Designing a minibinder against an ATP-binding protein from Bacteroidota

Target sequence: MTRYTSHTQSTLMRELQSRLHCVSDAQNNSLGVLVSYAGPLDTASGDSILLLSERAVLHSGSPRKEMKRVCNVVIECIQNVSRHGWIDEKGEILLYLTLEHTPLGFQIQCGNIVDLDMASTLRSKLNEVNGLNHSELRKRYIEMLCRTGVSESGGAGLGLMSMAKRCAGSLEYELTEQDNDLFLFTMTVTVKS

Starting binder, 80 residues: MKKKKKNELELDLPFPSENDGDETLQALRLHLTDEDVSILIYVPPRGDKDDSEKTQKYIKDAMKILEKIKEEYEKKRKKK

Structure prediction before any mutation:
Amino acid sequence: MTRYTSHTQSTLMRELQSRLHCVSDAQNNSLGVLVSYAGPLDTASGDSILLLSERAVLHSGSPRKEMKRVCNVVIECIQNVSRHGWIDEKGEILLYLTLEHTPLGFQIQCGNIVDLDMASTLRSKLNEVNGLNHSELRKRYIEMLCRTGVSESGGAGLGLMSMAKRCAGSLEYELTEQDNDLFLFTMTVTVKS
Amino acid sequence: MKKKKKNELELDLPFPSENDGDETLQALRLHLTDEDVSILIYVPPRGDKDDSEKTQKYIKDAMKILEKIKEEYEKKRKKK
Repeated sequence: MTRYTSHTQSTLMRELQSRLHCVSDAQNNSLGVLVSYAGPLDTASGDSILLLSERAVLHSGSPRKEMKRVCNVVIECIQNVSRHGWIDEKGEILLYLTLEHTPLGFQIQCGNIVDLDMASTLRSKLNEVNGLNHSELRKRYIEMLCRTGVSESGGAGLGLMSMAKRCAGSLEYELTEQDNDLFLFTMTVTVKS
Repeated sequence: MKKKKKNELELDLPFPSENDGDETLQALRLHLTDEDVSILIYVPPRGDKDDSEKTQKYIKDAMKILEKIKEEYEKKRKKK
């Protein structure tokens, strides 16, 4: 009865970690991974990941404006996982997050577990966002900010729009089916220098 | 396996191509218990003097943050 719970969580944790840490060889990424986190998400770990990311981007020689753009994406990723992540039997949400310095700028990869309903929701929202060009994204983002402080249609859309607005290209994502109607969700956001 | 189940903060010399002296890349790794929590902070290779001083400060700051994560994680597990 409970044998899945412990083994399944560990297996899913390792799978997320494997997918996000598959920068095992810096030969293809001359700059490489700056920060990598795999573990439970709570206020303390979220704050620490953000602080480490801030320090790492500044250490790489980036100006504060670029650091803030990257950190805004990190914040949105963490908030997305906090709101939509599958809560395991320990009451925890698992987060995988990497920050990588690339020739184009910075790449943030994040991953978490979601259930079937949330997987469907994320696919729909991401496909919608990725269908908008940059001008349409900016226009929609501003409209969402101005319409309310409180949107009845959901805060998750605003976070994805914010990330897409800052992203060079589309928000790349994967949903990989796992046992028990769970999905491994991963998303990659590229922030240009 | 059943031995190395301790929380550890360590400096790894992780990555290949270590043969050309100072081109070796380093990482700070915090490994937390059976949750397989790991944090990797990449330390770029040393360059001129200014980069070395900034790198040392970065390492110090990162280690302080990692120590705090380790302490808070251990407190939570003791409380349950």

The site combined the edge of a target β-sheet with a neighbouring helix. The binder's third strand paired with target L34, S36 and A38 through backbone hydrogen bonds, while its helix lay along the target from A44 to H59. All structures here, and all gains, losses and ties, were computed rather than measured. Replacements were always made in the binder.

1. The first mutant changed Y to L at position 58, in the helix. Predicted affinity: compromised. Binder Y58 had rested against target R55, A56 and H59, and with leucine no reliable pose emerged. The broad aromatic ring probably covered this patch in a way the smaller side chain could not.

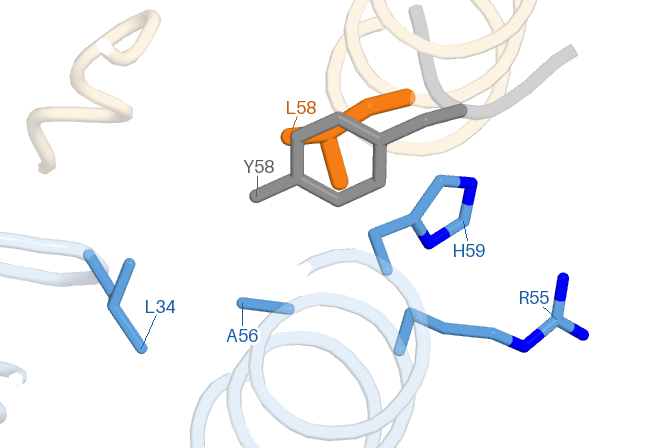
Y to L at position 58 near target R55, A56 and H59, with the old side chain gray, the new one orange and target residues blue. These views use one predicted model apiece and draw its polar contacts as dashes; the text goes by what most predictions agree on, which may be fewer bonds.

2. This mutant changed S to T at position 38, I to M at 39 and A to H at 62. Seemingly, its predicted affinity was lower than that of the best design so far. In the strand, binder S38 had hydrogen-bonded to target Q17 and I39 had leaned on Y37; in the helix, A62 had only grazed L52. The mutant could not be placed with confidence, so the cause remained open.

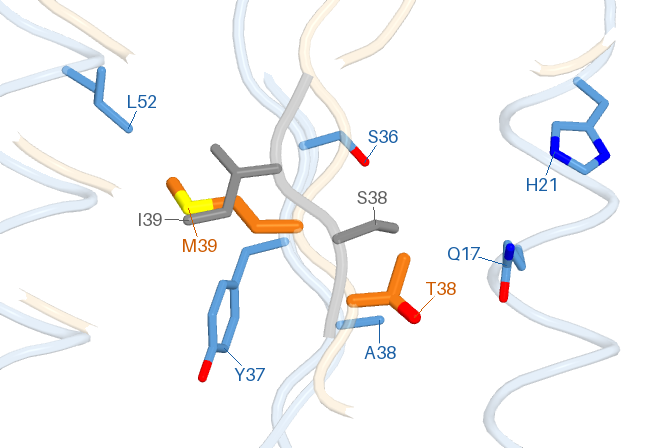
S to T at position 38 and I to M at 39, near target Q17, Y37 and A38.

3. Next came I to N at position 41 and Y to N at 58. Against the best design so far, the mutant was predicted to bind far more weakly. The old side chains had covered target L52 and the R55, A56 and H59 patch, and no dependable pose remained. Small polar amides were presumably poor substitutes at these packing positions.

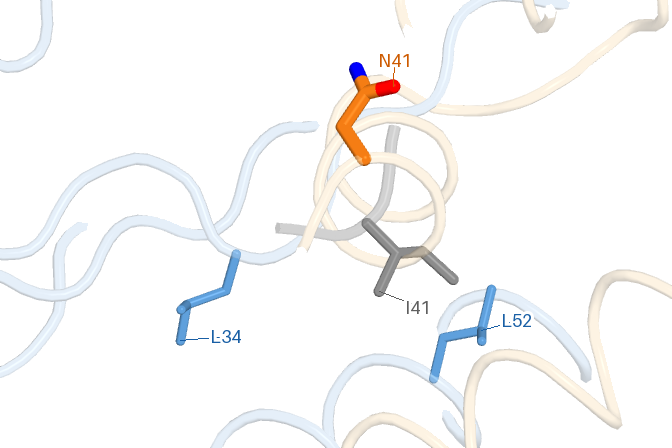
I to N at position 41 near target L34 and L52, with the mutant laid onto the earlier pose.

4. This mutant changed V to I at position 43 and P to Y at 44. Predicted affinity: improved, and both were carried forward. Neither old residue had touched the target consistently, nor did binder I43. The pose shifted, and Y44, in the loop after the strand, settled against target L31, V33 and L34. An aromatic ring on this hydrophobic surface was the likelier contributor, though it was not tested alone.

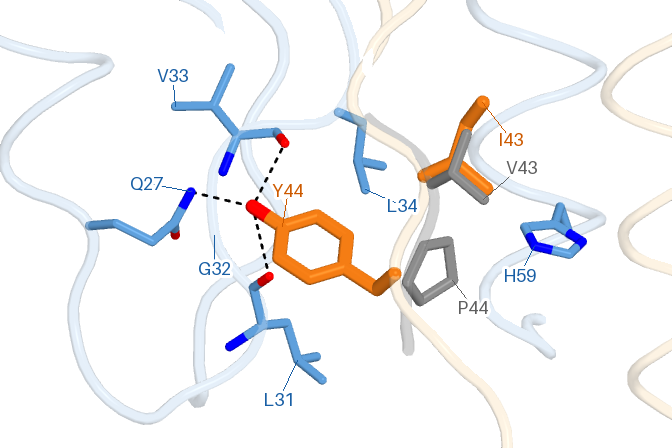
V to I at position 43 and P to Y at 44, near target L31, V33 and L34.

5. The replacements were D to Y at position 36, L to H at 40 and Y to D at 44. Modelled affinity appeared lower than that of the best design so far. In a shifted pose, binder Y36 gained packing on target S10, P40 and L94 and a hydrogen bond to E92, and H40 paired with the S36 backbone. However, D44 kept only L31, and binder T55 left target H59. Putting a charge on the hydrophobic patch may have outweighed the gains.

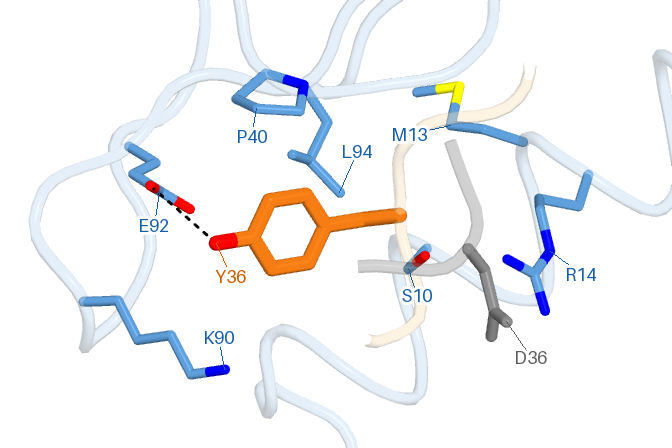
D to Y at position 36, near target S10, P40, E92 and L94.

6. This mutant changed L to T at position 40, I to L at 69 and Y to F at 73. It was predicted to bind more tightly and became the best design so far. The pose moved, and binder T40 formed a backbone hydrogen bond with target S36, which L40 had only brushed. In the helix, L69 reached target A44 and S45 as well as S48, F73 came just within reach of Y37, and T55 lost its packing on H59. Threonine's preference for strands and leucine's wider coverage could both have helped.

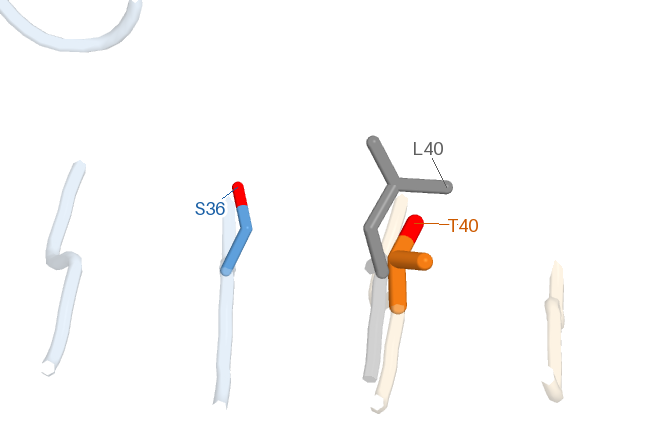
L to T at position 40, beside target S36.

7. A single replacement changed S to I at position 38. Predicted affinity: improved, and the isoleucine was kept. Binder S38 had by then held only its backbone bond to target A38; I38 preserved this and added packing on Q17. Elsewhere, binder F73 met target S45, and T55 traded a hydrogen bond to H59 for packing. Isoleucine probably suited both the strand and the nonpolar stem of the glutamine.

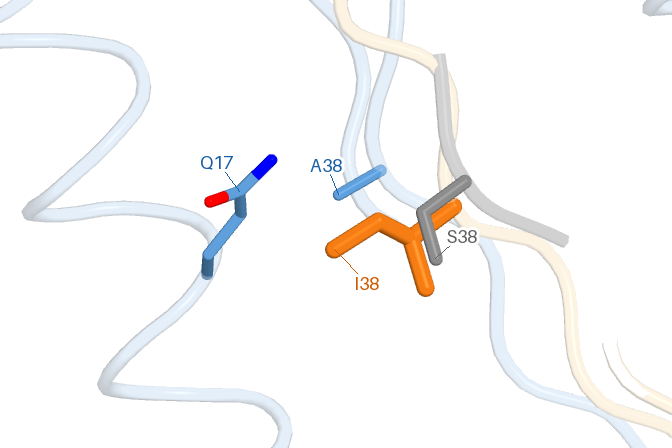
S to I at position 38, near target Q17 and A38.

8. This mutant changed I to Q at position 38, T to I at 40 and L to I at 69. Its computed affinity seemed lower than that of the best design so far. Binder Q38 added a hydrogen bond to target Q17 and touched L20, while I40 kept the backbone pairing. But I69 gave up target A44 and S45, and binder I39 lost L52. The new polar contact apparently did not make up for the lost packing.

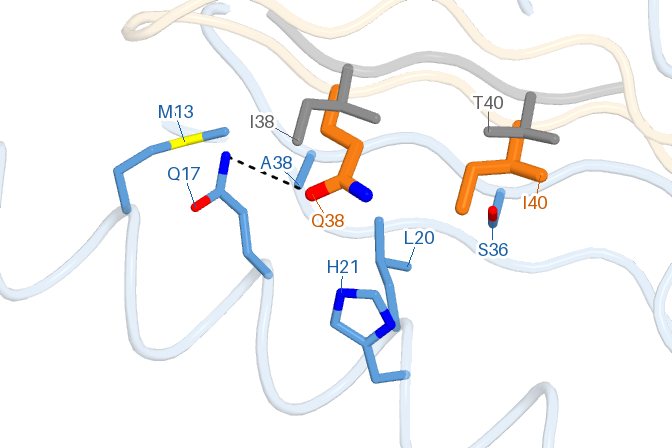
I to Q at position 38 and T to I at 40, near target Q17, L20 and S36.

9. Here I became L at position 39 and D became K at 61. The mutant was predicted to bind far more weakly than the best design so far. Binder D61, in the helix, had formed a salt bridge with target R55, whereas K61 put two positive charges together, a likely source of repulsion. Binder L39 kept target Y37 but lost L52, R46 lost its hydrogen bond to H59, and F73 left S45.

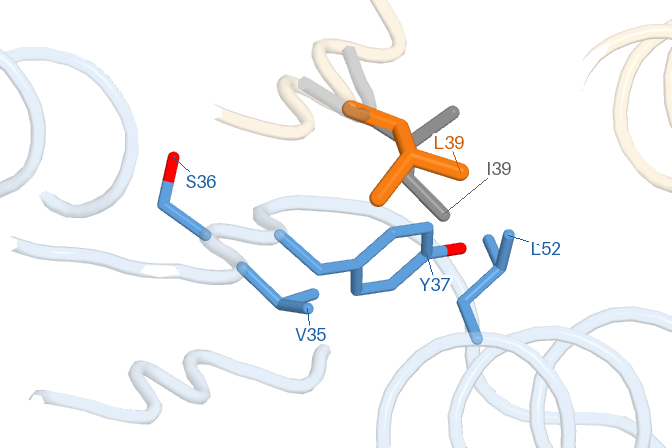
I to L at position 39, near target Y37 and L52.

10. This mutant changed H to E at position 31 and I to L at 39. Predicted affinity: essentially unaltered, so neither was adopted. Position 31, in the second strand, made no lasting target contact with either residue, and binder L39 reached target Y37 and L52 as isoleucine had. Leucine therefore looked tolerable, pointing to the charge reversal as the main problem in mutant 9.

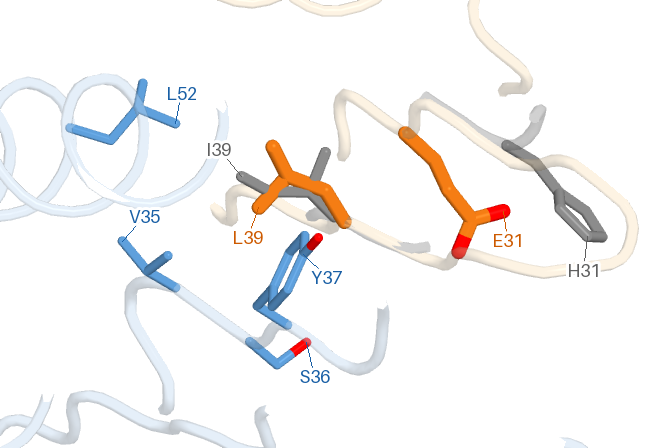
I to L at position 39 and H to E at 31, with target Y37 and L52.

11. The replacements were I to V at position 38 and Y to D at 42. Modelled affinity was apparently lower than that of the best design so far. Binder V38 retained the isoleucine's contacts. Y42, in the strand, had packed against target V33 and L34 and hydrogen-bonded to S24, but D42 kept only the backbone bond to L34. Binder I39 and Y44 also lost contacts. Removal of the ring was the more plausible cause.

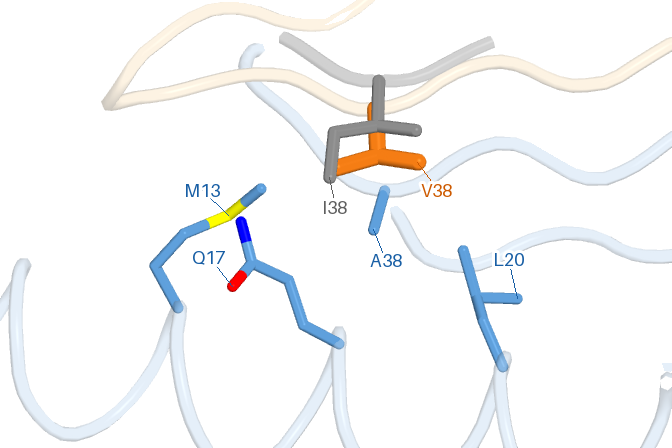
I to V at position 38, near target Q17 and A38.

12. This mutant changed I to G at position 38, Y to F at 42 and I to L at 65. Compared with the best design so far, it was expected to bind far more weakly. Binder G38 lost target Q17, F42 lost the S24 hydrogen bond and L34 packing, and L65, in the helix, lost S48. The backbone bonds at 38 and 42 survived, suggesting that strand pairing needed side-chain support.

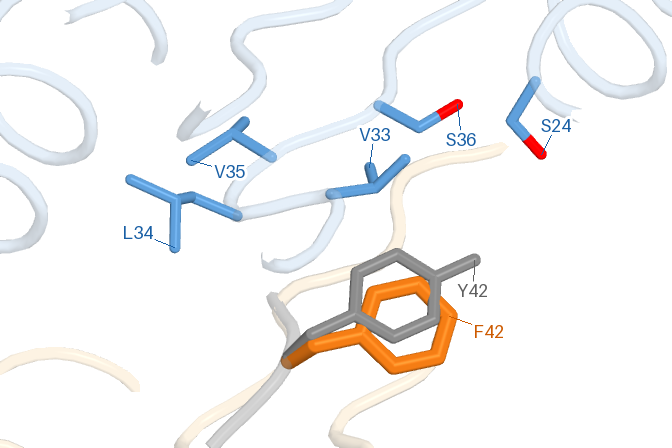
Y to F at position 42, near target S24, V33 and L34.

13. Next were Y to L at position 42, T to S at 55 and F to H at 73. Predicted affinity: compromised. The strand slipped, so binder L42 paired with target S36 instead of L34, and I38 left Q17 and A38. In the helix, S55 scarcely reached target H59, and H73 lost the phenylalanine's packing on P40 and S45. The tyrosine may have helped hold the strand in register.

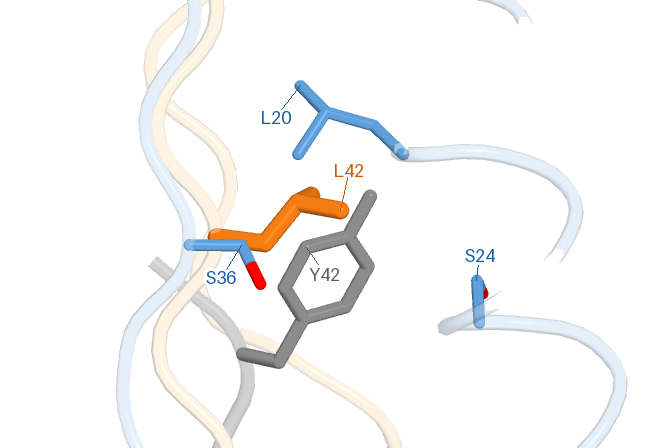
Y to L at position 42 near target L20, S24 and S36, with the old binder laid onto the new pose.

14. A single replacement changed I to G at position 41. Computed affinity was far lower than that of the best design so far. Binder I41 had packed against target L52, while glycine merely grazed L34. Binder I39 also lost L52, and Y44 and R46 lost hydrogen bonds, despite new polar contacts to target K90 and Q17. Glycine probably left a cavity and loosened the strand, consistent with the asparagine in mutant 3 also being unsuitable.

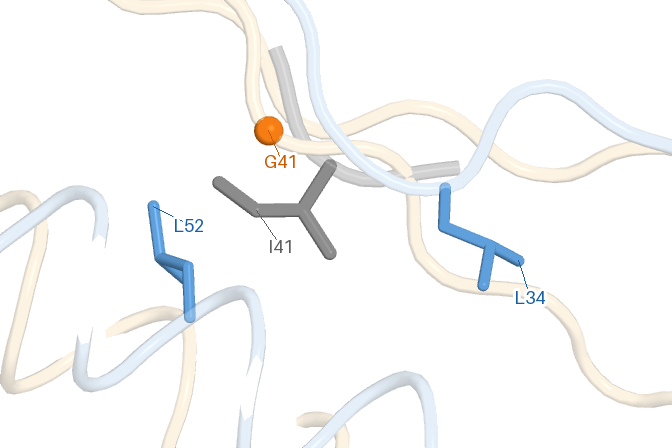
I to G at position 41, near target L34 and L52.

15. This mutant changed V to I at position 37 and R to K at 46. It was predicted to bind more weakly than the best design so far. Strand position 37 exchanged target Y37 for P40. In the loop, binder R46 had lain against target H59 and hydrogen-bonded to its backbone, but K46 hardly reached it. Positive charge alone seemed not to reproduce arginine's contacts.

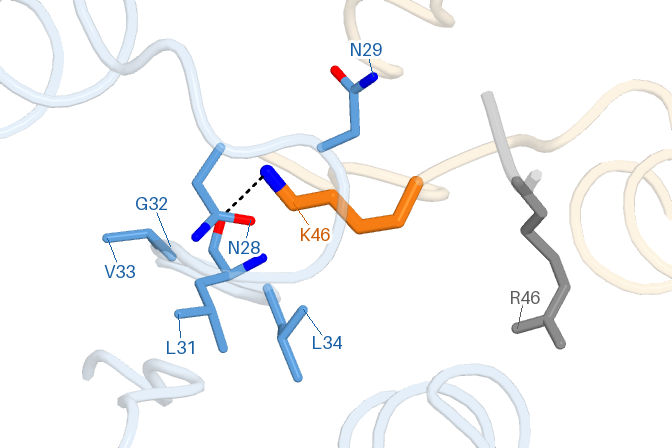
R to K at position 46 near target N28, N29 and L31, with the old binder laid onto the new pose.

16. The replacements were I to Y at position 39, Y to F at 44 and I to L at 65. Predicted affinity: compromised. The strand changed register, with binder T40 replacing I38 opposite target A38. Binder Y39 moved from target Y37 and L52 to A38, G39 and P40; F44 lost G32 and the hydrogen bond to the V33 backbone; and L65 again missed S48. Tyrosine may have been too bulky for position 39.

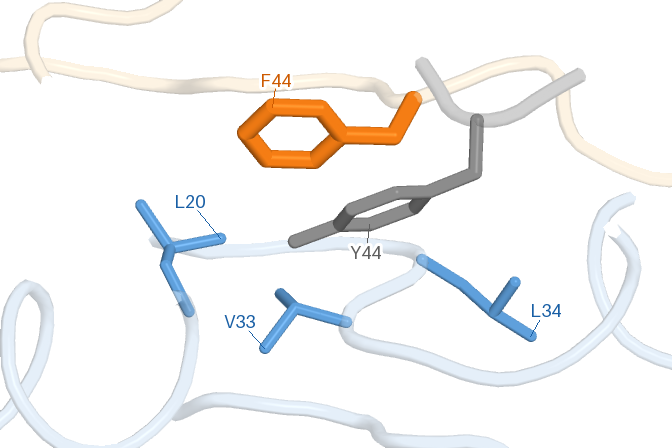
Y to F at position 44 near target L20, V33 and L34, with the old binder laid onto the new pose.

17. This mutant changed Y to I at position 42 and I to W at 65. Its modelled affinity seemed far lower than that of the best design so far. No trustworthy pose was found. Binder Y42 had engaged target S24, V33 and L34, and I65 had fitted against S48, L51 and L52. Losing the ring, crowding the helices with tryptophan, or both could have been responsible.

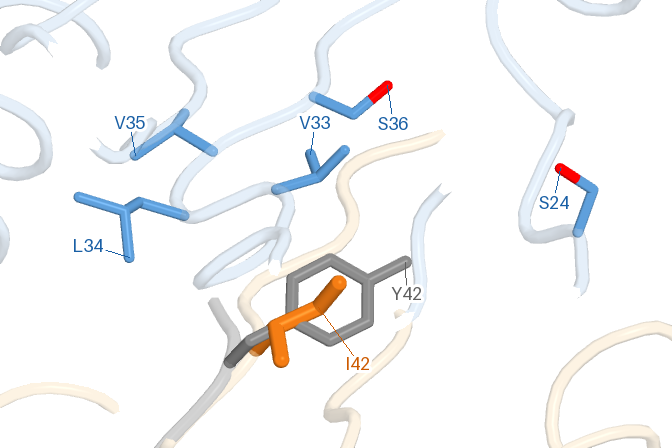
Y to I at position 42, near target S24, V33 and L34.

18. Here Y became L at position 44 and R became N at 46. The mutant was predicted to bind more weakly than the best design so far. Binder L44 left target G32, V33 and L34 and only skimmed H59, while N46 left H59 for glancing contact with S30 and L31. The shorter side chains apparently could not anchor the loop.

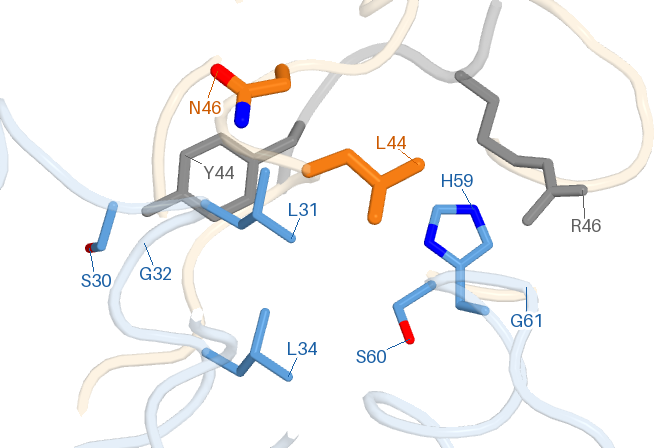
Y to L at position 44 and R to N at 46, near target S30, L31, L34 and H59.

The overall best was mutant 7, which combined I38, T40, I43, Y44, L69 and F73. It had a confidently modelled interface and was predicted to bind far better than the starting design.

Final sequence: MKKKKKNELELDLPFPSENDGDETLQALRLHLTDEDVIITIYIYPRGDKDDSEKTQKYIKDAMKILEKLKEEFEKKRKKK

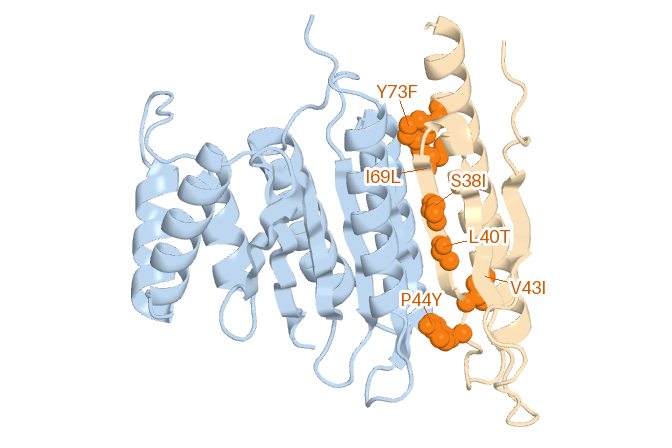
The final complex, with the target pale blue, the binder pale orange and side chains that differ from the start as orange spheres.

For this target, the predictions favored a strand paired through binder positions 38, 40 and 42 with target A38, S36 and L34. They favored isoleucine at 38 against target Q17, threonine at 40, isoleucine or leucine at 39 and isoleucine at 41 against L52, and tyrosines at 42 and 44 over V33 and L34. Beside the target helix, they favored binder R46 and Y58 at H59, an acidic residue at 61 facing R55, and nonpolar I65, L69 and F73 along the stretch from P40 to L52. They disfavored glycine in the paired strand, acidic or non-aromatic residues at 42 and 44, bulky rings at 39 and 65, and positive charge at 61. Only the preferences at 38, 41 and 58 had support from single replacements; the rest were inferred from combinations.